# Antibody Fv variants against ribosome-associated protein Y

The target is ribosome-associated protein Y (PSrp-1) from Bacteroidota.

Target sequence (residues written without a prefix): MKITVQAMGLTPHQPLEEYLDKKLNKLDTFYDKILECQVFLKVENTSEKENKTTEIILAVPGDDIVVKKTCATFEEAIDKCYDIAKKLLIKKKEKN

Starting Fv (H: for heavy and L: for light, each numbered sequentially): VH: QVQLVQSGAEVKKPGASVKVSCKGSGYSLTSFNIHWVRQAPGQRLEWIGEIIPYSGETKYNQKFKGRVTLTVDISASTAYMELSSLRSEDTAVYYCARPLSLYVHGLGIWGQGTLVTVSS VL: DVVMTQSPLSLPVTPGEPASISCRSSQSVKSRLSTNFFNWYLQKPGQSPQLLIYGASNRLSGVPDRFSGSGSGTDFTLKISRVEAEDVGVYYCMQDLQSPYTFGQGTKVEIK

The predicted pose of the binder on its target:
């Protein structure tokens, strides 16, 4: 699985990067036909405390899987995206 | 700070095996794929394969057809490349490398290289 | 396998002059999500390769701005606006879209 990550409005730091890499590699274990994974990390320009957005796009046979969550931390947003993406990948592995 | 440090040069006879180590420091080895690349004298760089340290899953260049095995020892923060049934054509400098970051998907961190000489 | 073809293979340059290296892939190295999985490396004499440009055009932090990359799909170019003595070595293009990942032949840049 090819992985690309873009960050908008934040300076990447190693603990967050390692956390994200671990989650993405774990997704690869649930479906063997993921061609590419794009991740967008963005700090939204808002006064809300929940302003950390993670979007994950998985290129798979058929329609791509797109999951987007906004939370108080990137780790939380990544976790929520992971949980949804995992369920969708497992469903796609069935019969596909 | 982030470094890949490889084992020393090796001299082998045809038919033997060699196991090159690549120790990562300054980061968690469970992160980032480790790639192996070789360069015979005066020749282009040649990709051997990659390993996902988290799962141990590998991809190999089929040119090596089961002669290469990539492994990791997470507790030792070390990746290994073993190449068997050595031939004189396998004389090369062997590199381990990884992406610089998730934001830079090219191979930005390289070990210093390990010369493997195969001679009778 | 995706074949990467560089031109020229040897490039003697006068310091201060521009240099240009082309690389063509036998298949597109642009992904379904429109990412160019194409990189440029410099290998200085006696050293490990060093990444200069990733994603066809993204210059790595610390790489001088006289280096620029362009192109998409199958045709790519590395330009050095004013060659300096420290730029000598062999330049390699690489695709990392399709396994096995493959490098070009190399372009040896040297001061004449």
């Amino acid at each position: 699985m090819k992985i690309t990550v873009q960050a908008m409005g934040l300076t990447p730091h190693q603990p967050l990067e390692e956390y994200l890499d671990k989650k993405l590699n774990k997704l690869d274990t649930f479906y063997d036909k993921i061609l590419e994974c794009q991740v967008f990390l963005k700090v939204e320009n808002t006064s809300e405390k929940e302003n950390k957005t993670t979007e994950i796009i998985l290129a798979v046979p058929g329609d791509d899987i797109v999951v987007k969550k906004t939370c108080a931390t990137f780790e939380e947003a990544i976790d929520k995206c992971y949980d949804i993406a995992k369920k969708l990948l497992i469903k796609k592995k069935e019969k596909n | 700070q982030v470094q890949l440090v490889q084992s020393g040069a090796e001299v082998k006879k045809p038919g033997a095996s060699v196991k090159v180590s690549c120790k990562g420091s300054g980061y968690s080895l469970t992160s980032f794929n480790i790639h192996w690349v070789r360069q015979a004298p005066g020749q282009r760089l040649e990709w051997i394969g990659e390993i996902i340290p988290y799962s141990g899953e590998t991809k190999y260049n089929q040119k090596f057809k089961g002669r290469v095995t990539l492994t990791v020892d997470i507790s030792a923060s070390t990746a290994y490349m073993e190449l068997s049934s050595l031939r004189s054509e396998d004389t090369a400098v062997y590199y381990c490398a990884r992406p610089l970051s998730l934001y830079v998907h090219g191979l930005g961190i390289w070990g210093q290289g390990t010369l493997v000489t195969v001679s009778s | 396998d995706v074949v990467m073809t560089q031109s020229p293979l040897s490039l003697p340059v006068t310091p201060g002059e521009p240099a240009s290296i082309s690389c063509r892939s036998s298949q597109s190295v642009k992904s379904r999500l429109s990412t160019n999985f194409f990189n440029w490396y410099l290998q200085k004499p006696g050293q490990s390769p060093q990444l200069l440009i990733y994603g066809a055009s993204n210059r790595l932090s610390g790489v001088p701005d006289r280096f620029s990359g362009s192109g998409s799909g199958t045709d790519f170019t590395l330009k050095i606006s004013r060659v300096e003595a420290e730029d000598v070595g062999v330049y390699y293009c690489m695709q990392d879209l399709q396994s096995p990942y493959t490098f070009g032949q190399g372009t040896k840049v040297e001061i004449k």

Every structure and binding effect described here is a computational prediction rather than a measurement.

## Round 1: H:Y103S

With the starting Fv as the baseline, H:Y103S raises predicted affinity. In CDR-H3, H:Tyr103 rests against target Val5, Gln6, Ala7, Pro12 and Glu17. Serine gives up that packing and hydrogen bonds to the backbone of Val5, in a target strand. A smaller residue may let the loop settle more comfortably against this strand. The variant becomes the parent sequence, the best design so far and the one on which new swaps are made.

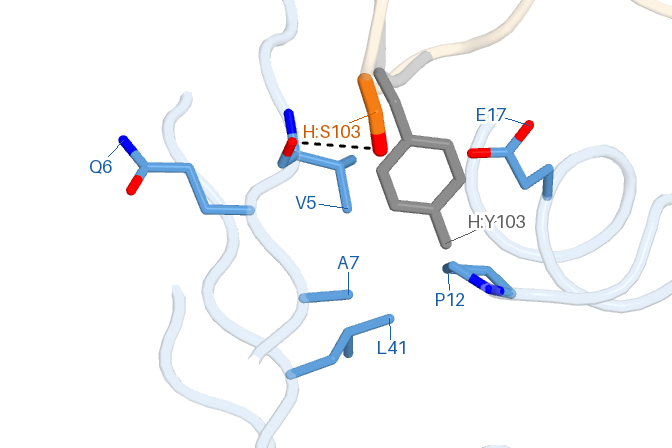
H:Y103S near target Val5, Pro12 and Glu17, with the old side chain in gray, the new one in orange and target residues in blue. The close-ups each come from a single predicted structure, whose polar contacts are dashed; the text counts only contacts that most of the models share.

## Round 2: H:L102F and L:T35P

For H:L102F with L:T35P, predicted binding is far lower. In the parent, H:Leu102 lies between the target's strand (Ile3, Val5) and helix (Glu17, Leu20, Asp21), while L:Thr35 in CDR-L1 hydrogen bonds to Glu36 and Gln38. The variant cannot be placed reliably on the target. Proline removes a hydroxyl and constrains the backbone, and phenylalanine adds bulk, but their effects cannot be separated here. Neither swap is kept.

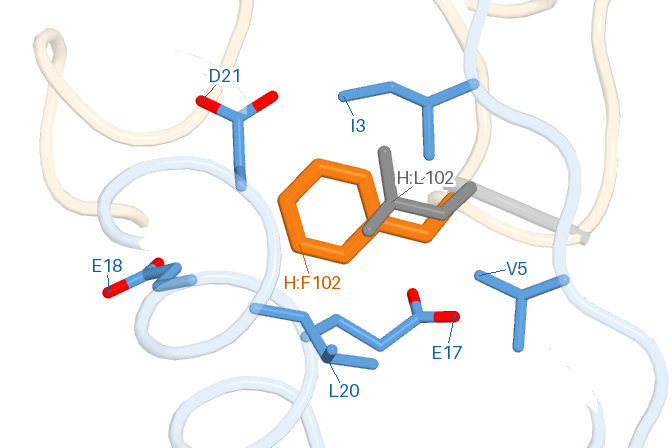
H:L102F laid onto the parent's pose, among target Ile3, Val5, Leu20 and Asp21.

## Round 3: H:S31A

With H:S31A, the binder is predicted to bind about as strongly as the parent sequence. Serine and alanine at this CDR-H1 position both lean on Glu18 of the target helix, suggesting that the hydroxyl adds little. The parent keeps its serine.

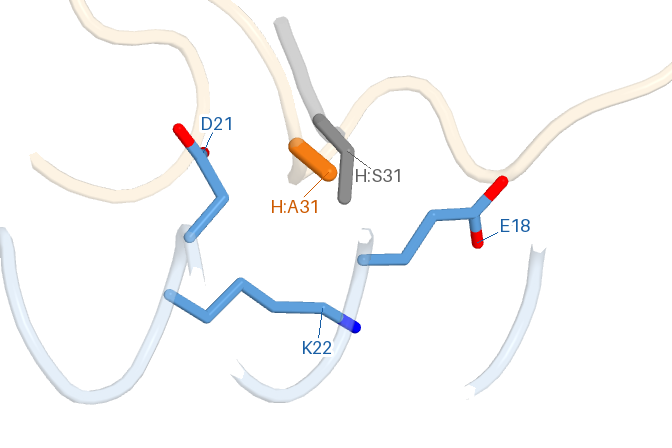
H:S31A beside target Glu18, Asp21 and Lys22.

## Round 4: L:R32Y

The L:R32Y variant is expected to bind much less strongly. L:Arg32 reaches from CDR-L1 to a target loop, hydrogen bonding to the backbone of Val60 and Gly62 and forming a salt bridge with Asp64. With tyrosine, no dependable complex emerges. A neutral, rigid ring probably cannot replace arginine's charge and spread of hydrogen bond donors. Arginine stays.

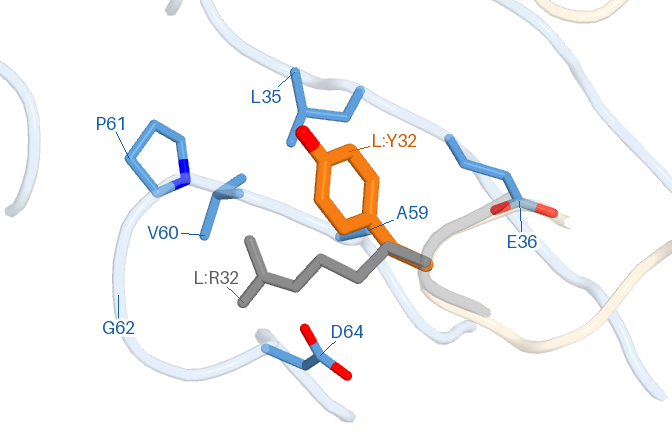
L:R32Y near target Val60, Gly62 and Asp64.

## Round 5: H:H105T

In the predictions, H:H105T appears to be neutral. H:His105 in CDR-H3 lies against target Thr4, which the shorter threonine only grazes. Close packing at this spot therefore seems to contribute little. The parent sequence is unchanged.

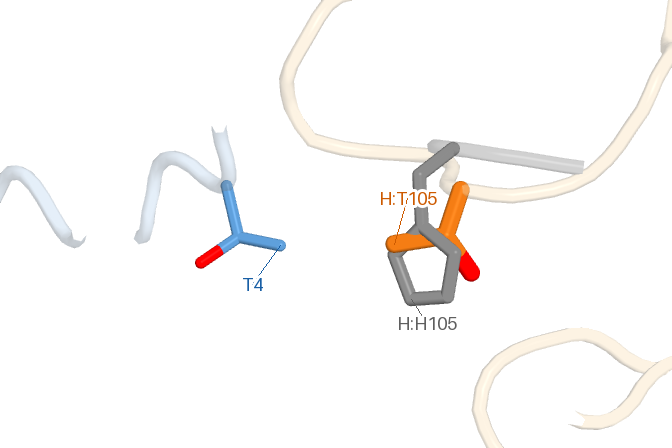
H:H105T next to target Thr4.

## Round 6: L:L33N

Relative to the parent sequence, L:L33N sharply lowers predicted affinity. L:Leu33 covers target strand residues Glu36, Gln38, Ile57 and Ala59, and its backbone hydrogen bonds to Gln38. The variant's position on the target is uncertain. Asparagine is similar in size to leucine but polar, so the likely cost is lost hydrophobic contact with Ile57 and Ala59. The swap is dropped.

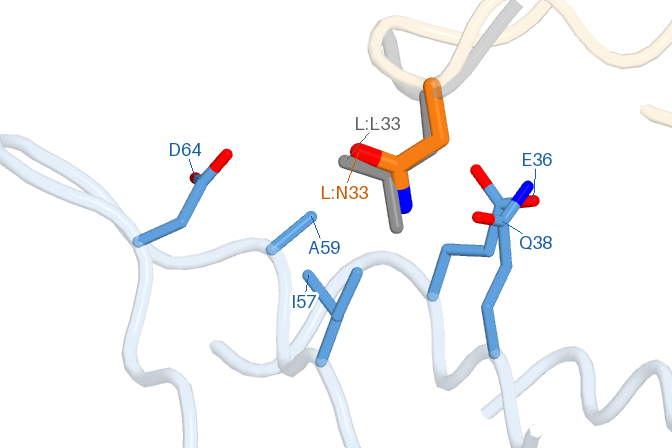
L:L33N laid onto the parent's pose, by target Glu36, Gln38, Ile57 and Ala59.

## Round 7: H:F32Y

For H:F32Y, computed binding is far lower. H:Phe32 in CDR-H1 hydrogen bonds to target Asp21 through its backbone, and the variant yields no trustworthy arrangement to compare. Tyrosine could make the same bond, so the contacts do not explain the loss. Perhaps there is no room for the added hydroxyl. Phenylalanine remains.

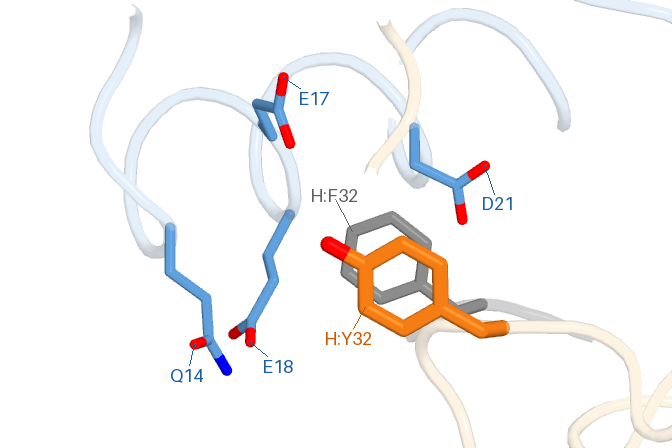
H:F32Y near target Gln14, Glu17, Glu18 and Asp21.

## Round 8: L:S31I

With L:S31I, the modelled binder holds the target far more weakly than the parent does. L:Ser31 in CDR-L1 hydrogen bonds to target Glu36, whereas the variant has no reliable bound structure. Isoleucine would put a bulky nonpolar group beside a carboxylate while taking away its hydrogen bond partner, a plausible reason for the drop. Serine is retained.

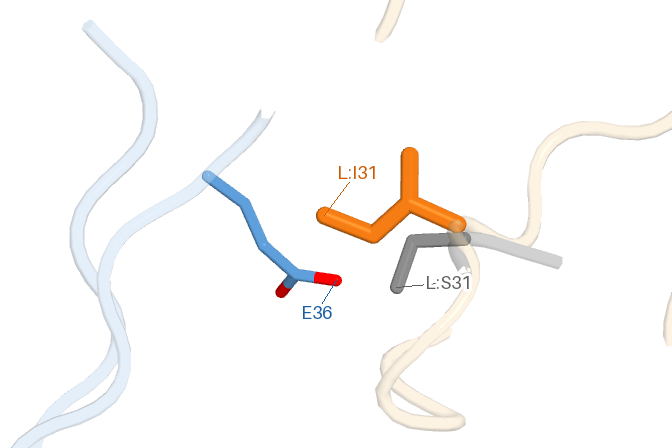
L:S31I beside target Glu36.

## Round 9: H:I52L and L:K30L

The variant carrying H:I52L and L:K30L is expected to bind more strongly. In the current parent, H:Ile52 of CDR-H2 makes no consistent target contact, while leucine meets Asn25 on the helix. Neither lysine nor leucine at L:30, in CDR-L1, touches the target steadily.

Elsewhere, the L:Leu33 backbone gains a hydrogen bond to Glu36, and target Lys2 trades a salt bridge with L:Asp96 for a hydrogen bond with L:Tyr101. Leucine's different branching may suit the helix surface, but either swap could account for the gain. Both enter the parent sequence.

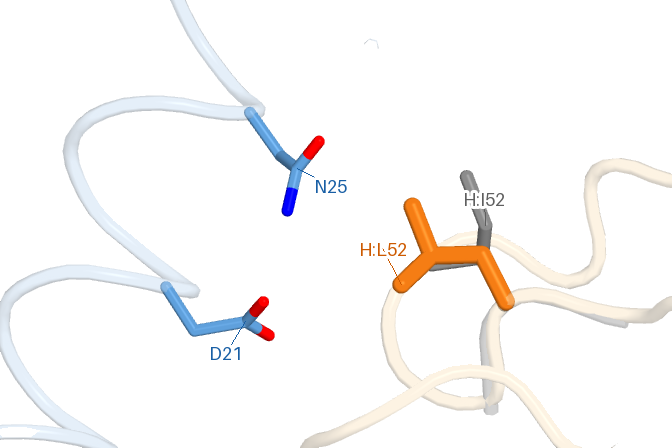
H:I52L near target Asp21 and Asn25.

## Round 10: L:L33Y and L:F37W

As computed, L:L33Y with L:F37W appears to compromise binding severely. In the parent, L:Leu33 sits on the patch around target Ile57 and Ala59, and L:Phe37 lies across Lys2, Thr4 and Glu36. The variant cannot be positioned with confidence. Both swaps enlarge CDR-L1 side chains, so crowding is a reasonable guess, though neither can be blamed individually. Both are discarded.

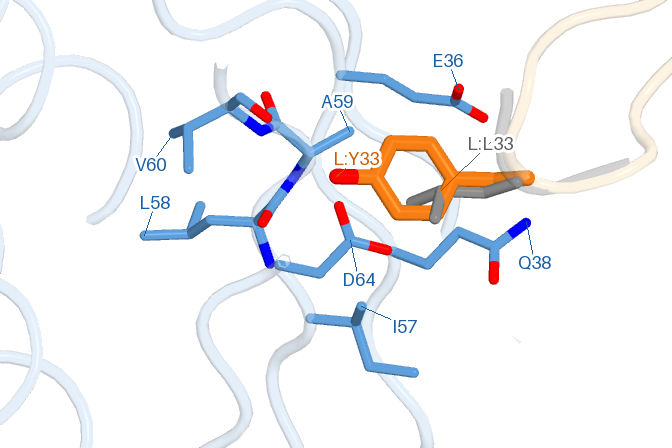
L:L33Y laid onto the parent's pose, near target Glu36, Gln38, Ile57 and Ala59.

## Round 11: H:T30V

Against the parent sequence, H:T30V keeps predicted affinity near baseline. H:Thr30 in CDR-H1 hydrogen bonds to target Lys22. Valine has a similar shape without the hydroxyl and makes no lasting contact. The bond may be worth little because water can satisfy lysine equally well. Threonine stays.

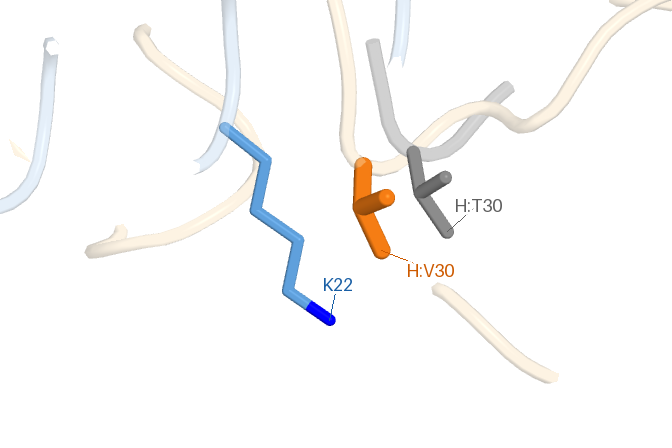
H:T30V beside target Lys22.

## Round 12: H:S103V

For H:S103V, predicted binding is higher. Serine's hydrogen bond to the backbone of target Val5 gives way to packing against Val5 and Pro12. Together with Round 1, this suggests a compact nonpolar site: tyrosine may be too large, serine fits, and valine fits while burying hydrophobic surface. Valine joins the parent sequence.

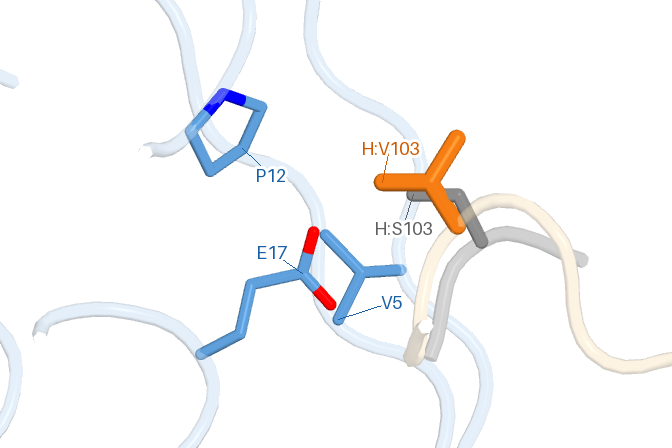
H:S103V among target Val5, Pro12 and Glu17.

## Round 13: H:S31A

With H:S31A made on the updated parent, the binder is predicted to bind about as strongly as before. H:Ser31 now touches target Glu18 and Asp21 and hydrogen bonds to the Glu18 backbone. Alanine keeps only the packing against Glu18, so the hydroxyl seems dispensable even when it has a partner. The swap is not carried forward.

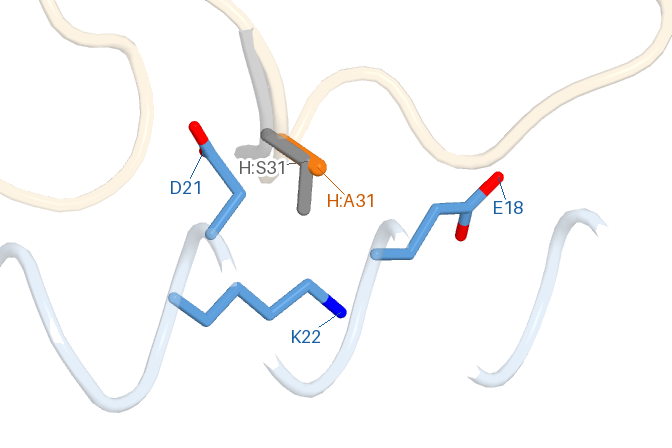
H:S31A with target Glu18, Asp21 and Lys22.

## Round 14: H:L102Y

The H:L102Y variant is expected to bind about as strongly as the parent. Tyrosine preserves leucine's packing with target Ile3, Val5 and Asp21 and its backbone hydrogen bonds to Val5 and Glu17. It loses packing against Glu17 and Leu20 but adds a hydrogen bond to Asp21.

Elsewhere, H:Ser31 loses its bond to Glu18, H:Tyr54 leaves Lys22, and target Lys2 switches from L:Tyr101 back to a salt bridge with L:Asp96. The gains and losses seem to cancel, and leucine stays. That a ring is tolerated here hints that L:T35P was the larger problem in Round 2.

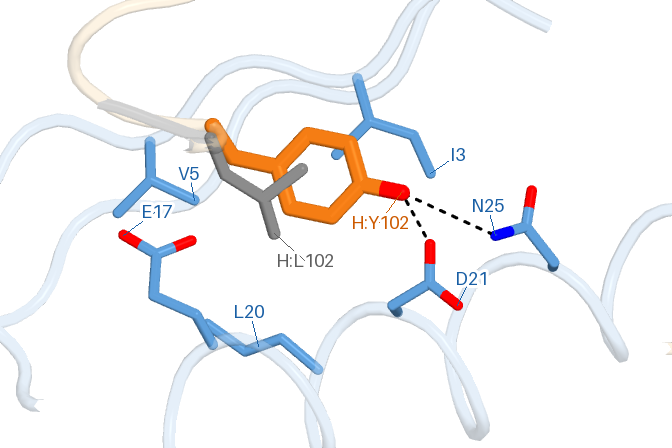
H:L102Y among target Ile3, Val5, Glu17, Leu20 and Asp21.

## Round 15: H:R98L

In the predictions, H:R98L appears to compromise binding. Neither residue, at the base of CDR-H3, contacts the target consistently. However, the H:Phe32 backbone loses its bond to target Asp21, and H:Tyr54 no longer rests on Lys26. H:Ser31 shifts its hydrogen bond from the backbone of Glu18 to the side chain, and L:Arg32 picks up contact with Ala59. The effect looks indirect, as though arginine helps hold the heavy-chain loops in shape. It is retained.

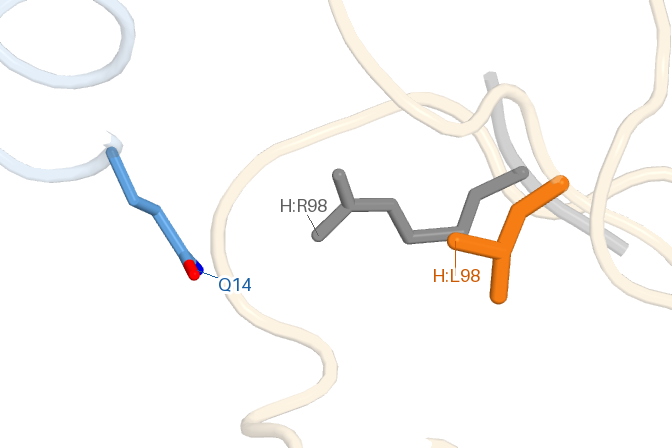
H:R98L with target Gln14.

## Round 16: H:L102H and H:H105L

With the parent as the baseline, H:L102H plus H:H105L greatly lowers predicted affinity. H:His102 still touches target Glu17 and Asp21, but loses leucine's packing with Ile3, Val5 and Leu20 and its backbone bonds to Val5 and Glu17. H:Leu105 meets Thr4, as histidine does in the parent. H:Ser31 also loses its bond to Glu18, and H:Tyr54 its contact with Lys26.

The contacts point to polar histidine being a poor match for the hydrophobic site at H:102, although neither swap is tested alone. The parent sequence stands.

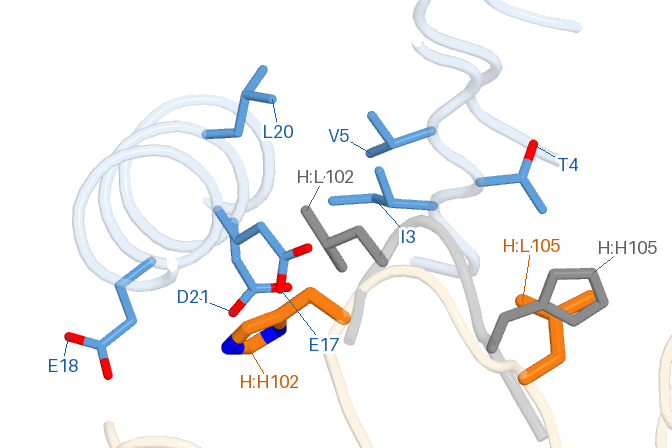
H:L102H and H:H105L near target Ile3, Thr4, Val5, Glu17 and Asp21.

## The best design and what the target wants

The best design comes from Round 12. It differs from the start by H:I52L, H:Y103V and L:K30L, and is predicted to bind far better, with a confidently modelled interface.

Final Fv: VH: QVQLVQSGAEVKKPGASVKVSCKGSGYSLTSFNIHWVRQAPGQRLEWIGEILPYSGETKYNQKFKGRVTLTVDISASTAYMELSSLRSEDTAVYYCARPLSLVVHGLGIWGQGTLVTVSS VL: DVVMTQSPLSLPVTPGEPASISCRSSQSVLSRLSTNFFNWYLQKPGQSPQLLIYGASNRLSGVPDRFSGSGSGTDFTLKISRVEAEDVGVYYCMQDLQSPYTFGQGTKVEIK

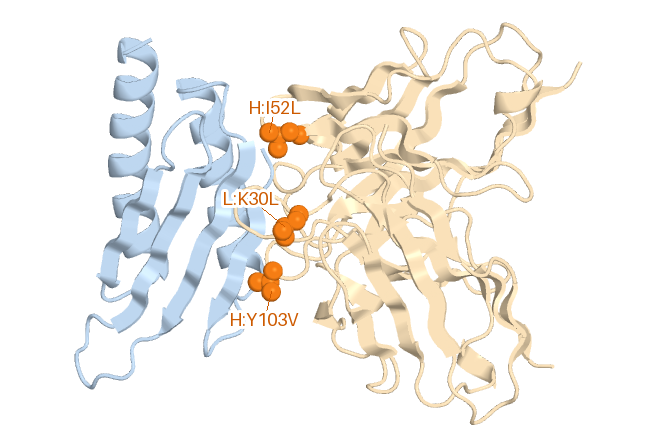
The whole final complex, with the target in pale blue, the binder in pale orange and the side chains that differ from the start as orange spheres.

The predictions favor a CDR-H3 that brings hydrophobic side chains to the target's first strand and neighboring helix. At H:102, leucine or tyrosine covers Ile3 and Val5 while the backbone pairs with Val5. At H:103, compact valine does best, followed by serine and then tyrosine. Along the helix, the favored design keeps H:Phe32 by Asp21 and places H:Leu52 on Asn25, though that leucine is only assessed together with L:Leu30. H:Arg98 is worth keeping despite having no steady target contact.

In CDR-L1, the predictions favor a small hydrogen bond donor at L:31 for Glu36, arginine at L:32 for Asp64 and the nearby loop backbone, and leucine at L:33 over Ile57 and Ala59. Keeping L:Thr35 and L:Phe37 also looks prudent, although that evidence comes from paired swaps.

The changes to avoid are removing those light-chain polar contacts, making L:33 polar and adding a hydroxyl to H:Phe32. Extra bulk or proline on the contact face of CDR-L1, and histidine at H:102, are also suspect. The modest swaps tried singly at H:30, H:31 and H:105 leave predicted binding about the same.